# Reading a nanobody interface on an Hpt domain, one mutant at a time

The surface in question lies on a Hpt domain-containing protein from Dyella sp., and the sequence below may be one domain of it. Hpt domains generally pass phosphoryl groups along bacterial signalling relays. The binder, a nanobody, covers mostly helical residues: Glu26, Leu29, Arg30 and Leu33 in one stretch, Trp36 to Gln38 next to it, and a long run from Leu79 to Asp98. Ser78 and Gln39 sit in loops. Greasy leucines lie among charged side chains, so the site offers both nonpolar packing and charge pairing.

Every structure and every binding outcome here is computed; none has been measured.

Target sequence: MSPTNVNPASFARSAEVRKIFIRSCEADLRAILHAWEQQDKDDLLKRLHALKGALIVFRAGDAAALCEQFEEDLRKHSLPACEGALLQLDRALRDLIDSYQ

Starting nanobody: QVQLVETGGGLVQAGGSLRLSCAASGNSVSSYSMGWYRQAPGKQRELVAAIMRGGKTIYADSVQGRFTISRDNAKNAVYLQMNSLTPEDTAVYFCNARDFSLNISGGVEDYWGQGTQVTVSS

A model of the two together, with the target as the first chain:
């Protein structure tokens, strides 16, 4: 009798990795929204840079590009002018989070 | 579920003042960011003013110093006082309630009113 072709522990580890990534994305989104509510441009830039790095590692390139765009807007424009970029990123992150559920 | 109804729009002469009101029903909006947006014909809707649930306010550069947003959580309402109006302020003004709370389903939860027309004559 041969062993199974599938490693159950490997499947569990994949689900655990996805769960950790999702929790990290949720935490980052909360921090970004809080920084927006506080109108804290420096904290926004810090949070976006870190989130962008994580999104690249997990191959969420579309969301990473939105982080980059939001960072560029924040450097060039007043906070009210950047609301559109915030909302684009927020939707993309929530869609990403939902796709892993 | 939140329903928003704007009132207070109308015709006003340049240099005049107008106060918009937005009444919310269904749920309390005290934990929401409340905002006023405007849209002139052929233009995209733009943020005019917002008041965060913590009380911080933001204003578009074009209205800074002339417009004041406020909220009255006891009346479940938000207001926009508009002073020193110019014809460039002519637009449909929309109230927005935005819940930034994270949930499993879909993006930022938005509620919009039907809008109220503001017309500033020269």
């Amino acid at each position: 009798m041969s062993p199974t072709n599938v490693n159950p522990a490997s499947f569990a580890r994949s689900a655990e990795v996805r769960k950790i990534f999702i929790r990290s994305c949720e935490a980052d989104l909360r921090a970004i929204l809080h920084a927006w509510e506080q109108q804290d441009k420096d904290d926004l830039l810090k949070r976006l840079h870190a989130l962008k790095g994580a999104l690249i590692v997990f191959r969420a390139g579309d969301a990473a590009a939105l982080c980059e765009q939001f960072e560029e807007d924040l450097r060039k424009h007043s906070l009210p002018a950047c609301e559109g970029a915030l909302l684009q990123l927020d939707r993309a992150l929530r869609d990403l989070i939902d796709s892993y559920q | 579920q939140v329903q928003l109804v704007e009132t207070g729009g109308g015709l006003v002469q340049a240099g005049g003042s107008l106060r918009l009101s937005c009444a919310a029903s269904g749920n309390s909006v005290s934990s929401y960011s409340m905002g006023w947006y405007r849209q002139a014909p052929g233009k995209q809707r733009e943020l005019v003013a917002a008041i965060m649930r913590g009380g911080k306010t933001i204003y578009a550069d074009s209205v800074q110093g002339r417009f004041t947003i406020s909220r009255d959580n006891a009346k479940n309402a938000v207001y926009l006082q508009m002073n020193s109006l110019t014809p460039e302020d002519t637009a449909v003004y929309f109230c927005n309630a935005r819940d930034f709370s994270l949930n499993i389903s879909g993006g930022v939860e938005d509620y919009w009113g039907q809008g109220t027309q503001v017309t500033v004559s020269s």

Residues are numbered sequentially along each chain, not by an antibody scheme. In the starting model, the binder's Phe100 packs on the target's Leu33, Leu86 and Leu87. Binder Arg53 pairs with target Glu37, and binder Arg98 with target Glu83. This nanobody is the first working design.

## Phe100 and Gly106 in CDR3

What is the expected affinity change for the Met52Arg + Tyr59Phe + Phe100Lys mutant?

Prediction: a decrease. Met52 packs on the target's Glu37, Tyr59 only grazes Pro80, and Phe100 covers three leucines. The mutant's modelled complex is too uncertain to show new contacts. A charged lysine probably suits those leucines poorly, though three replacements share the result. The working design stays.

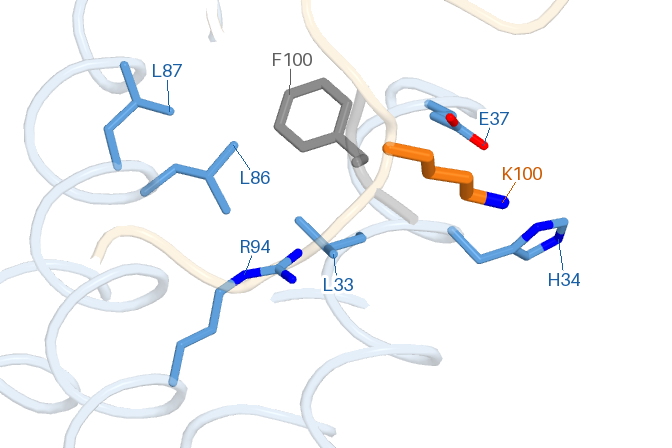
Phe100Lys laid onto the earlier design's pose, with the old side chain in gray, the new one in orange and target residues, including Leu33, Leu86, Leu87 and Arg94, in blue. Only one of the repeated predictions is pictured each time, with dashes for its possible hydrogen bonds; some don't hold up in repeat predictions, and the text doesn't count them.

Comment on whether Gly106Arg favours or disfavours binding to the target.

Prediction: it does neither; the mutant comes out about equal. Gly106 has a backbone hydrogen bond to the target's Asp98, and Arg106 keeps no steady contact. Elsewhere, Met52 gains packing on Trp36 while Leu102 loses Arg94. These small gains and losses may roughly cancel. The replacement is not carried forward.

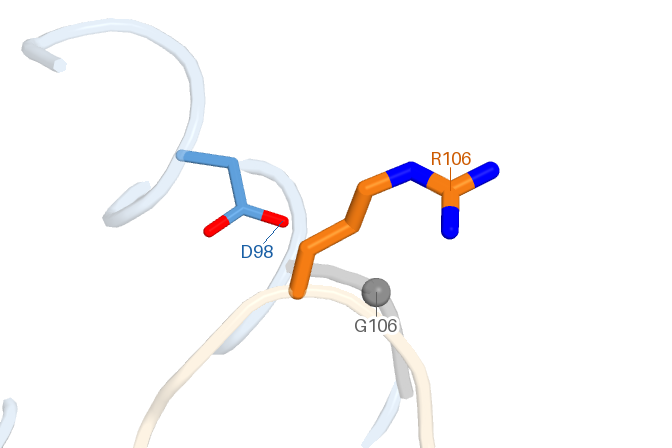
Gly106Arg beside the target's Asp98.

Claim: the Phe100Lys + Ser101Thr + Gly106Ile mutant is a better predicted binder than the working design. Agree or disagree?

Prediction: disagree; it binds far worse. Phe100 and Ser101 both reach the target's Arg94 through backbone hydrogen bonds, and Gly106 reaches Asp98. No reliable placement emerges for the mutant, so the fate of those bonds is unknown. Lysine among leucines is again a plausible problem, but the three replacements cannot be separated. The working design stays.

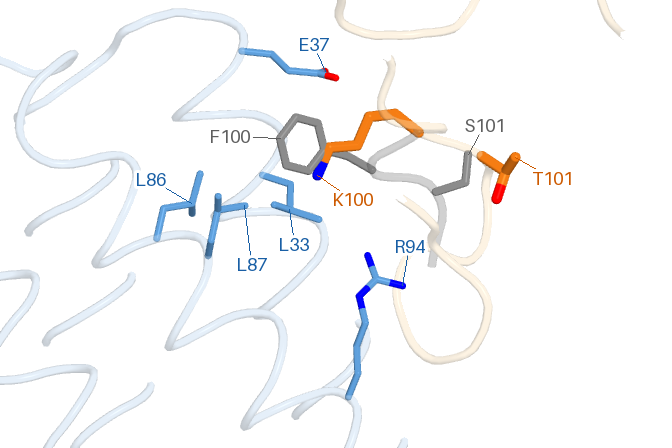
Phe100Lys and Ser101Thr laid onto the earlier design's pose, near the target's Leu33, Leu86, Leu87 and Arg94.

## Lys56 in CDR2 and position 98 in CDR3

What is the expected affinity change for the Lys56His + Gly107Ser mutant?

Prediction: a decrease. Lys56 packs on the target's Gln38, and Gly107 lies lightly against Arg91 and Arg94. The new side chains cannot be placed with confidence. Histidine is shorter than lysine and may cover Gln38 less well, but the serine could equally be responsible. Neither replacement is kept.

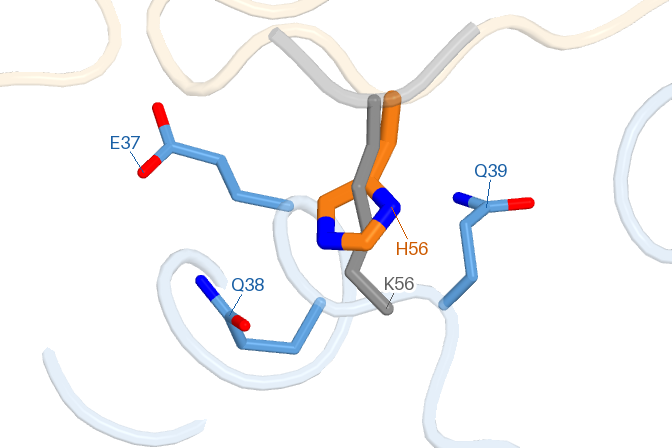
Lys56His near the target's Glu37, Gln38 and Gln39.

Comment on whether Arg98Lys + Asn103Ser favours or disfavours binding to the target.

Prediction: it favours binding. Arg98 forms a salt bridge with the target's Glu83 and packs on Leu87; Lys98 keeps only the Leu87 packing. Asn103 has a slight contact with Arg94, which Ser103 lacks. The contacts therefore don't explain the gain, and it can't be assigned to either replacement. Both enter the working design.

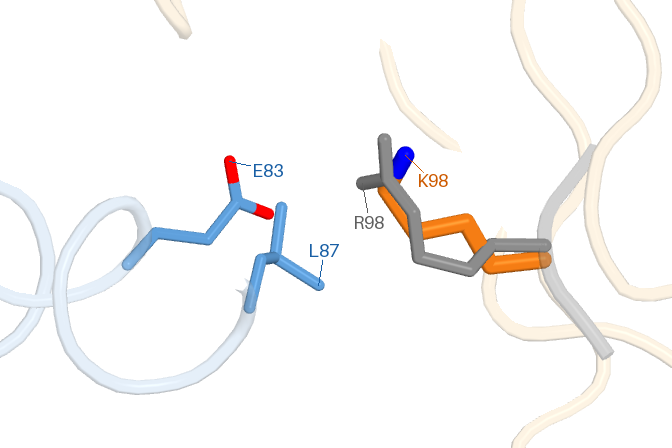
Arg98Lys beside the target's Glu83 and Leu87.

## CDR3 from residue 99 to residue 106

Claim: the Asp99Ala + Gly106Leu mutant is a better predicted binder than the working design. Agree or disagree?

Prediction: disagree; it binds worse. Neither position has a steady target contact before or after. The changes lie elsewhere: Phe100 gains packing on Asp90, and the backbones of Leu102 and Ser103 gain hydrogen bonds to Arg30 and Arg94. Against that, Tyr37 loses packing on Glu83, Met52 on Glu37 and Leu102 on Leu29. That lost packing may outweigh the new bonds. The working design is unchanged.

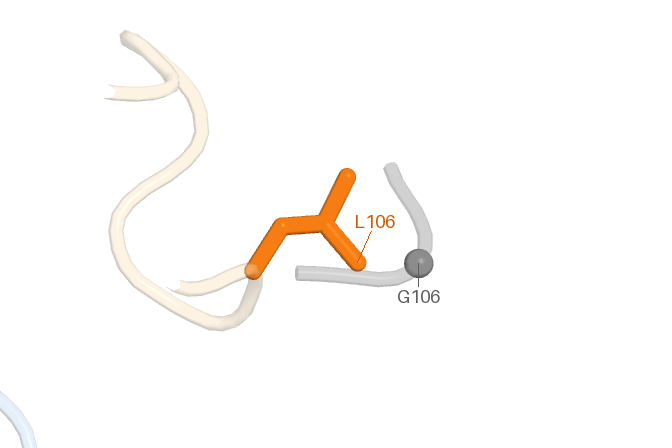
Gly106Leu with the old binder laid onto the new pose; no target residue is close enough to be drawn.

What is the expected affinity change for the Ser101Gly + Leu102Phe mutant?

Prediction: a decrease. Leu102 packs on the target's Glu26, Leu29 and Arg30, while Phe102 makes only slight contact with Arg30. Ile104 picks up Glu26 in partial exchange. The bulkier phenylalanine probably fits this spot less well than leucine, although Ser101Gly may contribute. Both replacements are dropped.

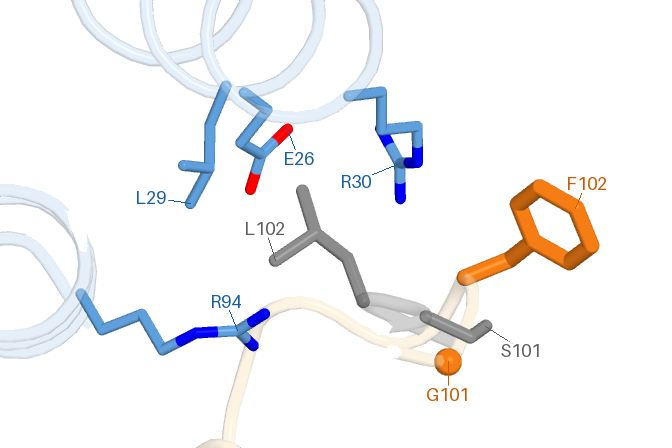
Leu102Phe and Ser101Gly near the target's Glu26, Leu29, Arg30 and Arg94.

## CDR2 and CDR3 across the helices

Comment on whether Lys56Tyr + Lys98Tyr + Leu102Pro favours or disfavours binding to the target.

Prediction: it disfavours binding, by a large margin. Lys56 packs on Gln38 and its side chain hydrogen-bonds to that residue's backbone; Lys98 packs on Leu87, and Leu102 on Glu26, Leu29 and Arg30. The mutant's pose is unreliable. Proline restricts the backbone, which could disturb CDR3, but the two tyrosines also remove positive charges. The working design stays.

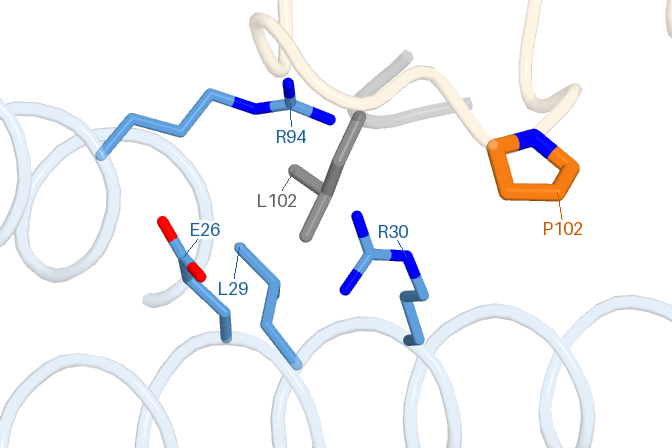
Leu102Pro laid onto the earlier design's pose, near the target's Glu26, Leu29, Arg30 and Arg94.

Claim: the Phe100Ile mutant is a better predicted binder than the working design. Agree or disagree?

Prediction: disagree; it binds far worse. Here one replacement stands alone. Phe100 packs on the target's Leu33 and Leu87, with a backbone hydrogen bond to Arg94. Isoleucine is still nonpolar but smaller and not aromatic, so the likely loss is the ring's broad surface. The new contacts can't be modelled with confidence. Phe100 remains.

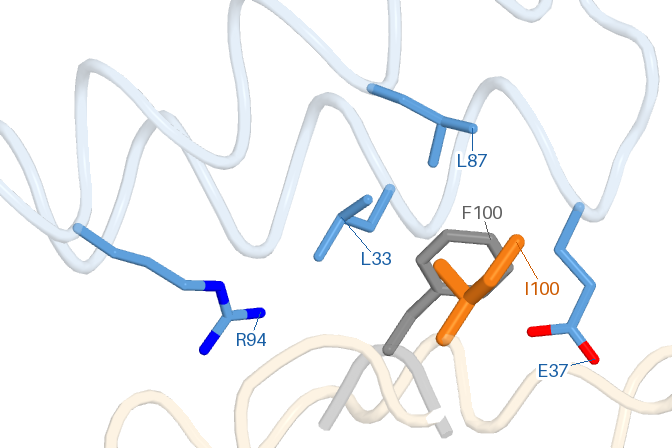
Phe100Ile near the target's Leu33, Glu37, Leu87 and Arg94.

What is the expected affinity change for the Met52Ile + Arg53Gly + Leu102Met mutant?

Prediction: a large decrease. Met52 packs on Trp36 and Glu37, Arg53 forms a salt bridge with Glu37, and Leu102 packs on Glu26, Leu29 and Arg30. Glycine cannot supply arginine's charge, which is a likely part of the loss. The other two replacements may matter too, and the model gives no dependable new contacts. None is kept.

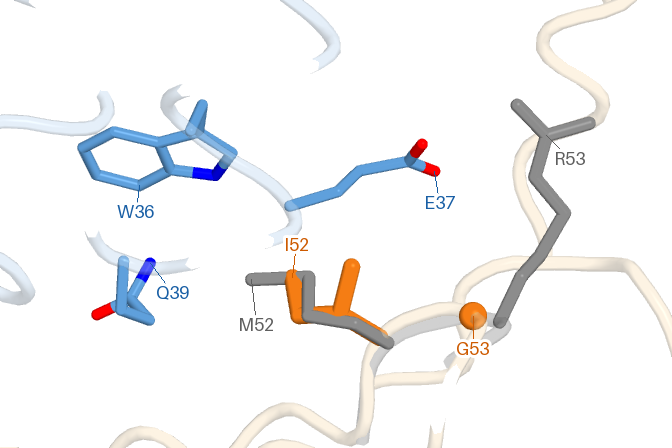
Met52Ile and Arg53Gly laid onto the earlier design's pose, near the target's Trp36, Glu37 and Gln39.

Comment on whether Gly106Leu favours or disfavours binding to the target.

Prediction: it disfavours binding. Tested alone in this working design, Leu106 has no steady target contact, just like the glycine it replaces. The contacts offer no explanation for the drop. Gly106 stays for now.

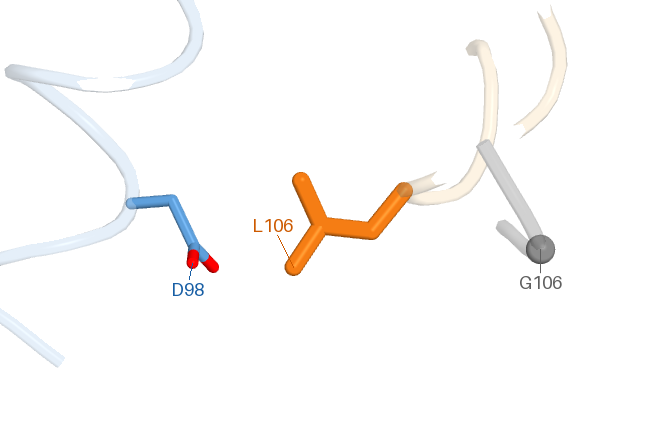
Gly106Leu with the old binder laid onto the new pose, near the target's Asp98.

Claim: the Met52Arg mutant is a better predicted binder than the working design. Agree or disagree?

Prediction: disagree; it binds far worse. An arginine near the target's Glu37 might look attractive, but Arg53 already pairs with that acid. Met52 packs on Trp36 and Glu37, and a charged replacement probably gives up useful nonpolar packing. No trustworthy pose shows what Arg52 does instead. Met52 remains.

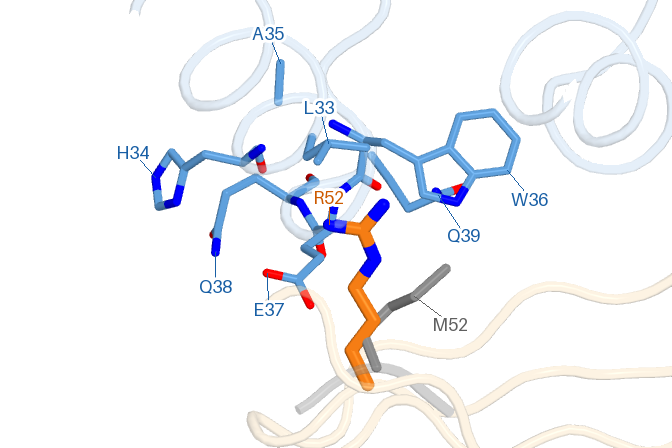
Met52Arg laid onto the earlier design's pose, near target residues including Leu33, Trp36, Glu37 and Gln39.

What is the expected affinity change for the Arg53Asn + Lys56His + Lys98Ser mutant?

Prediction: a large decrease. The old side chains give a salt bridge to Glu37, a hydrogen bond to Gln38's backbone and packing on Leu87. Asparagine is neutral, so it cannot replace Arg53's charge pairing; serine is also much shorter than Lys98. Either could hurt, as could His56, and the modelled pose is too uncertain to choose. The working design stays.

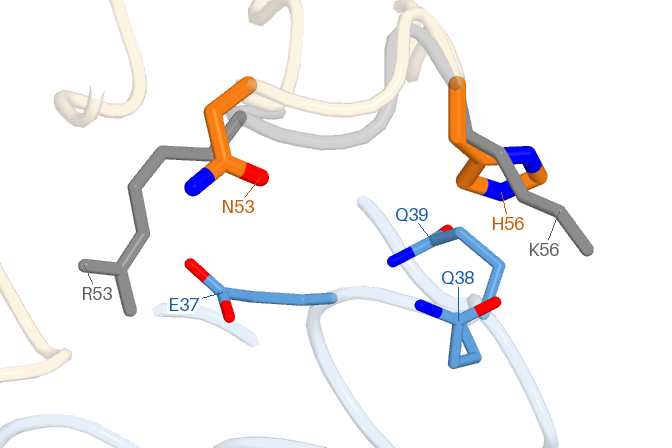
Lys56His and Arg53Asn laid onto the earlier design's pose, near the target's Glu37, Gln38 and Gln39.

## Position 58 and its CDR3 partners

Comment on whether Ile58Ser + Asp99Ala + Gly106Leu favours or disfavours binding to the target.

Prediction: it favours binding, by a large margin. Ile58 packs on Gln39 and Pro80; Ser58 hydrogen-bonds to Gln39 and keeps Pro80. Leu106 now has a backbone hydrogen bond to Arg94, and the backbones of Arg53 and Gly54 gain bonds to Glu37. Asp99Ala + Gly106Leu without Ile58Ser is predicted worse, so the serine makes the difference in this combination. Its polarity probably suits Gln39. All three replacements enter the working design.

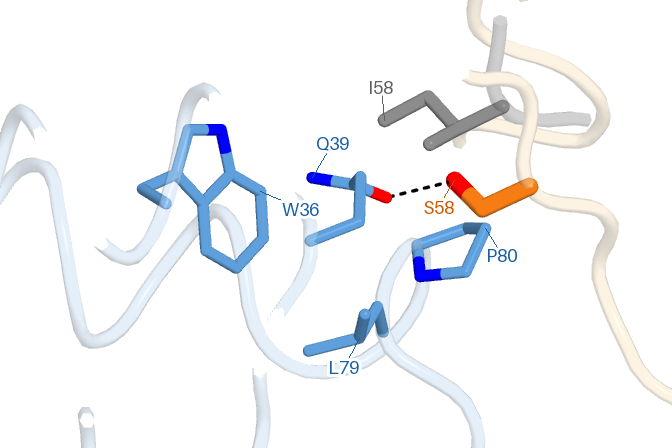
Ile58Ser near the target's Trp36, Gln39, Leu79 and Pro80.

Claim: the Tyr59Val + Leu106Ile + Gly107Ala mutant is a better predicted binder than the working design. Agree or disagree?

Prediction: disagree; it binds far worse. The backbone hydrogen bonds from Tyr59 to Ser78 and from Leu106 to Arg94 disappear, as do those from Gly54 to Glu37 and Leu102 to Arg30. Met52 also loses Trp36. This broad loss of contacts fits the outcome, but no single replacement can be blamed. None is carried forward.

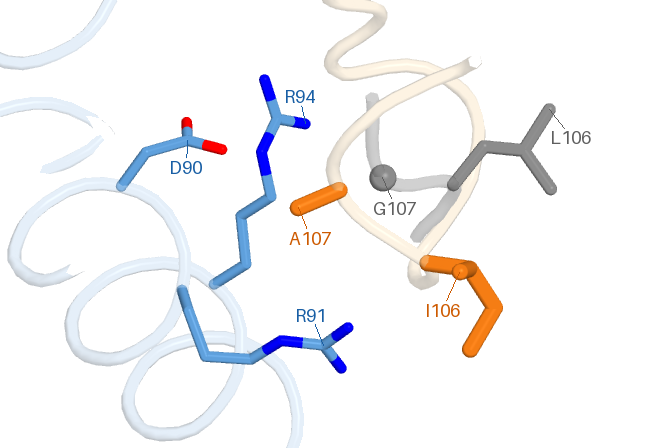
Leu106Ile and Gly107Ala near the target's Asp90, Arg91 and Arg94.

## CDR3 beside Arg30 and Arg94

What is the expected affinity change for the Leu102Asp mutant?

Prediction: an increase. The backbone hydrogen bond from residue 102 to the target's Arg30 is present before and after, while Met52 loses packing on Trp36. The listed contacts don't show the source of the gain. Aspartate's negative charge near positively charged Arg30 is a reasonable inference. Asp102 joins the working design.

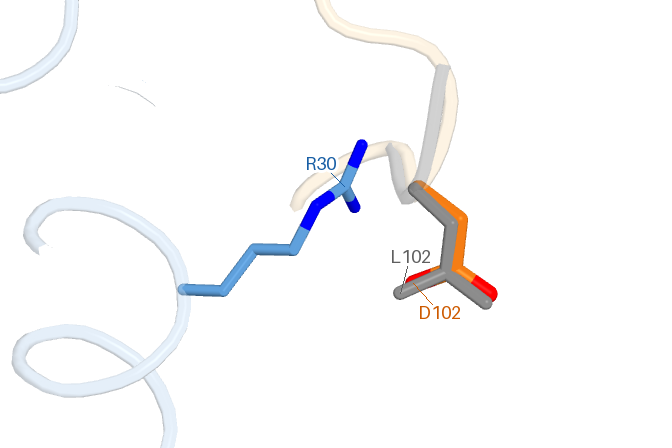
Leu102Asp beside the target's Arg30.

Comment on whether Ser58Ile + Ser103Asp + Leu106Gly favours or disfavours binding to the target.

Prediction: it disfavours binding, by a large margin. Ile58 packs on Gln39 and Pro80 but lacks Ser58's hydrogen bond to Gln39. Asp103 and Gly106 both lose backbone hydrogen bonds to Arg94, and packing by Met52, Lys98 and Phe100 shrinks. Losing these polar links probably contributes, though the shares are unknown. The working design keeps Ser58, Ser103 and Leu106.

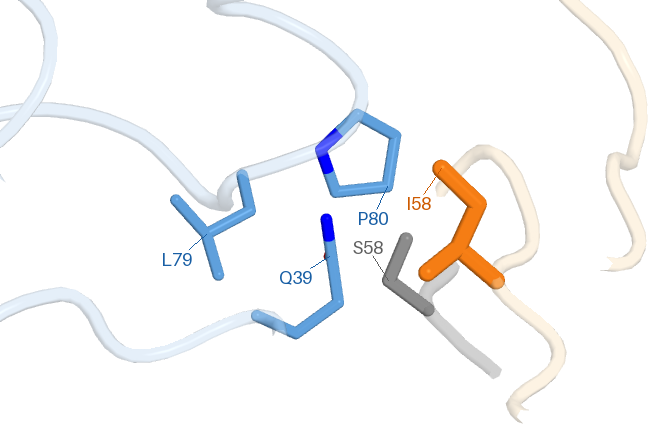
Ser58Ile near the target's Gln39, Leu79 and Pro80.

The best design overall is therefore the one carrying Ile58Ser, Arg98Lys, Asp99Ala, Leu102Asp, Asn103Ser and Gly106Leu. It is predicted to bind far better than the starting nanobody, with a confidently modelled interface.

Final nanobody: QVQLVETGGGLVQAGGSLRLSCAASGNSVSSYSMGWYRQAPGKQRELVAAIMRGGKTSYADSVQGRFTISRDNAKNAVYLQMNSLTPEDTAVYFCNAKAFSDSISLGVEDYWGQGTQVTVSS

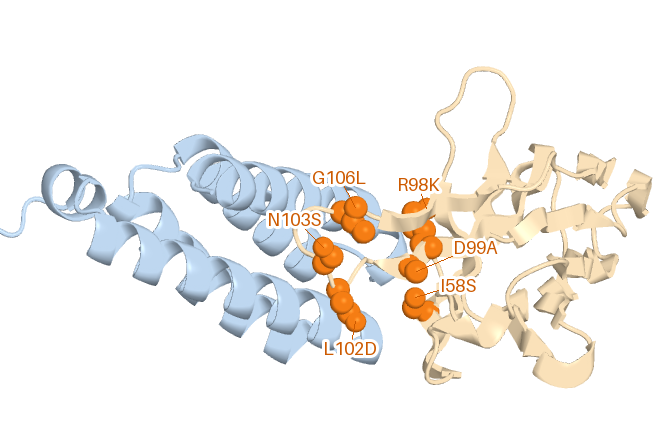
The whole final complex, with the target in pale blue, the binder in pale orange and the side chains that differ from the start as orange spheres.

## What this target wants from a binder

The predictions favor a large aromatic side chain at position 100, set against Leu33, Leu86 and Leu87. Isoleucine fails there alone, and lysine fails in company. Position 52 favors methionine: arginine alone is strongly unfavourable, and isoleucine appears only in a losing combination.

Arg53 is best kept for its charge pairing with Glu37, and Lys56 for Gln38, although their replacements were never tested alone. At 58, a small polar serine suits Gln39 and Pro80, at least alongside Ala99 and Leu106. At 98, lysine is the safer choice over tyrosine or serine, again with doubt because other changes came along.

Position 102 favors aspartate near Arg30; phenylalanine, proline and methionine all sit in losing combinations. Position 106 depends on its surroundings: leucine hurts with Ile58 but belongs to the best design with Ser58. Near Arg94, the predictions favor preserving the CDR3 backbone hydrogen bonds. Above all, avoid putting charge where the nonpolar packing of Phe100 or Met52 is needed, and avoid judging a replacement by its contact count alone.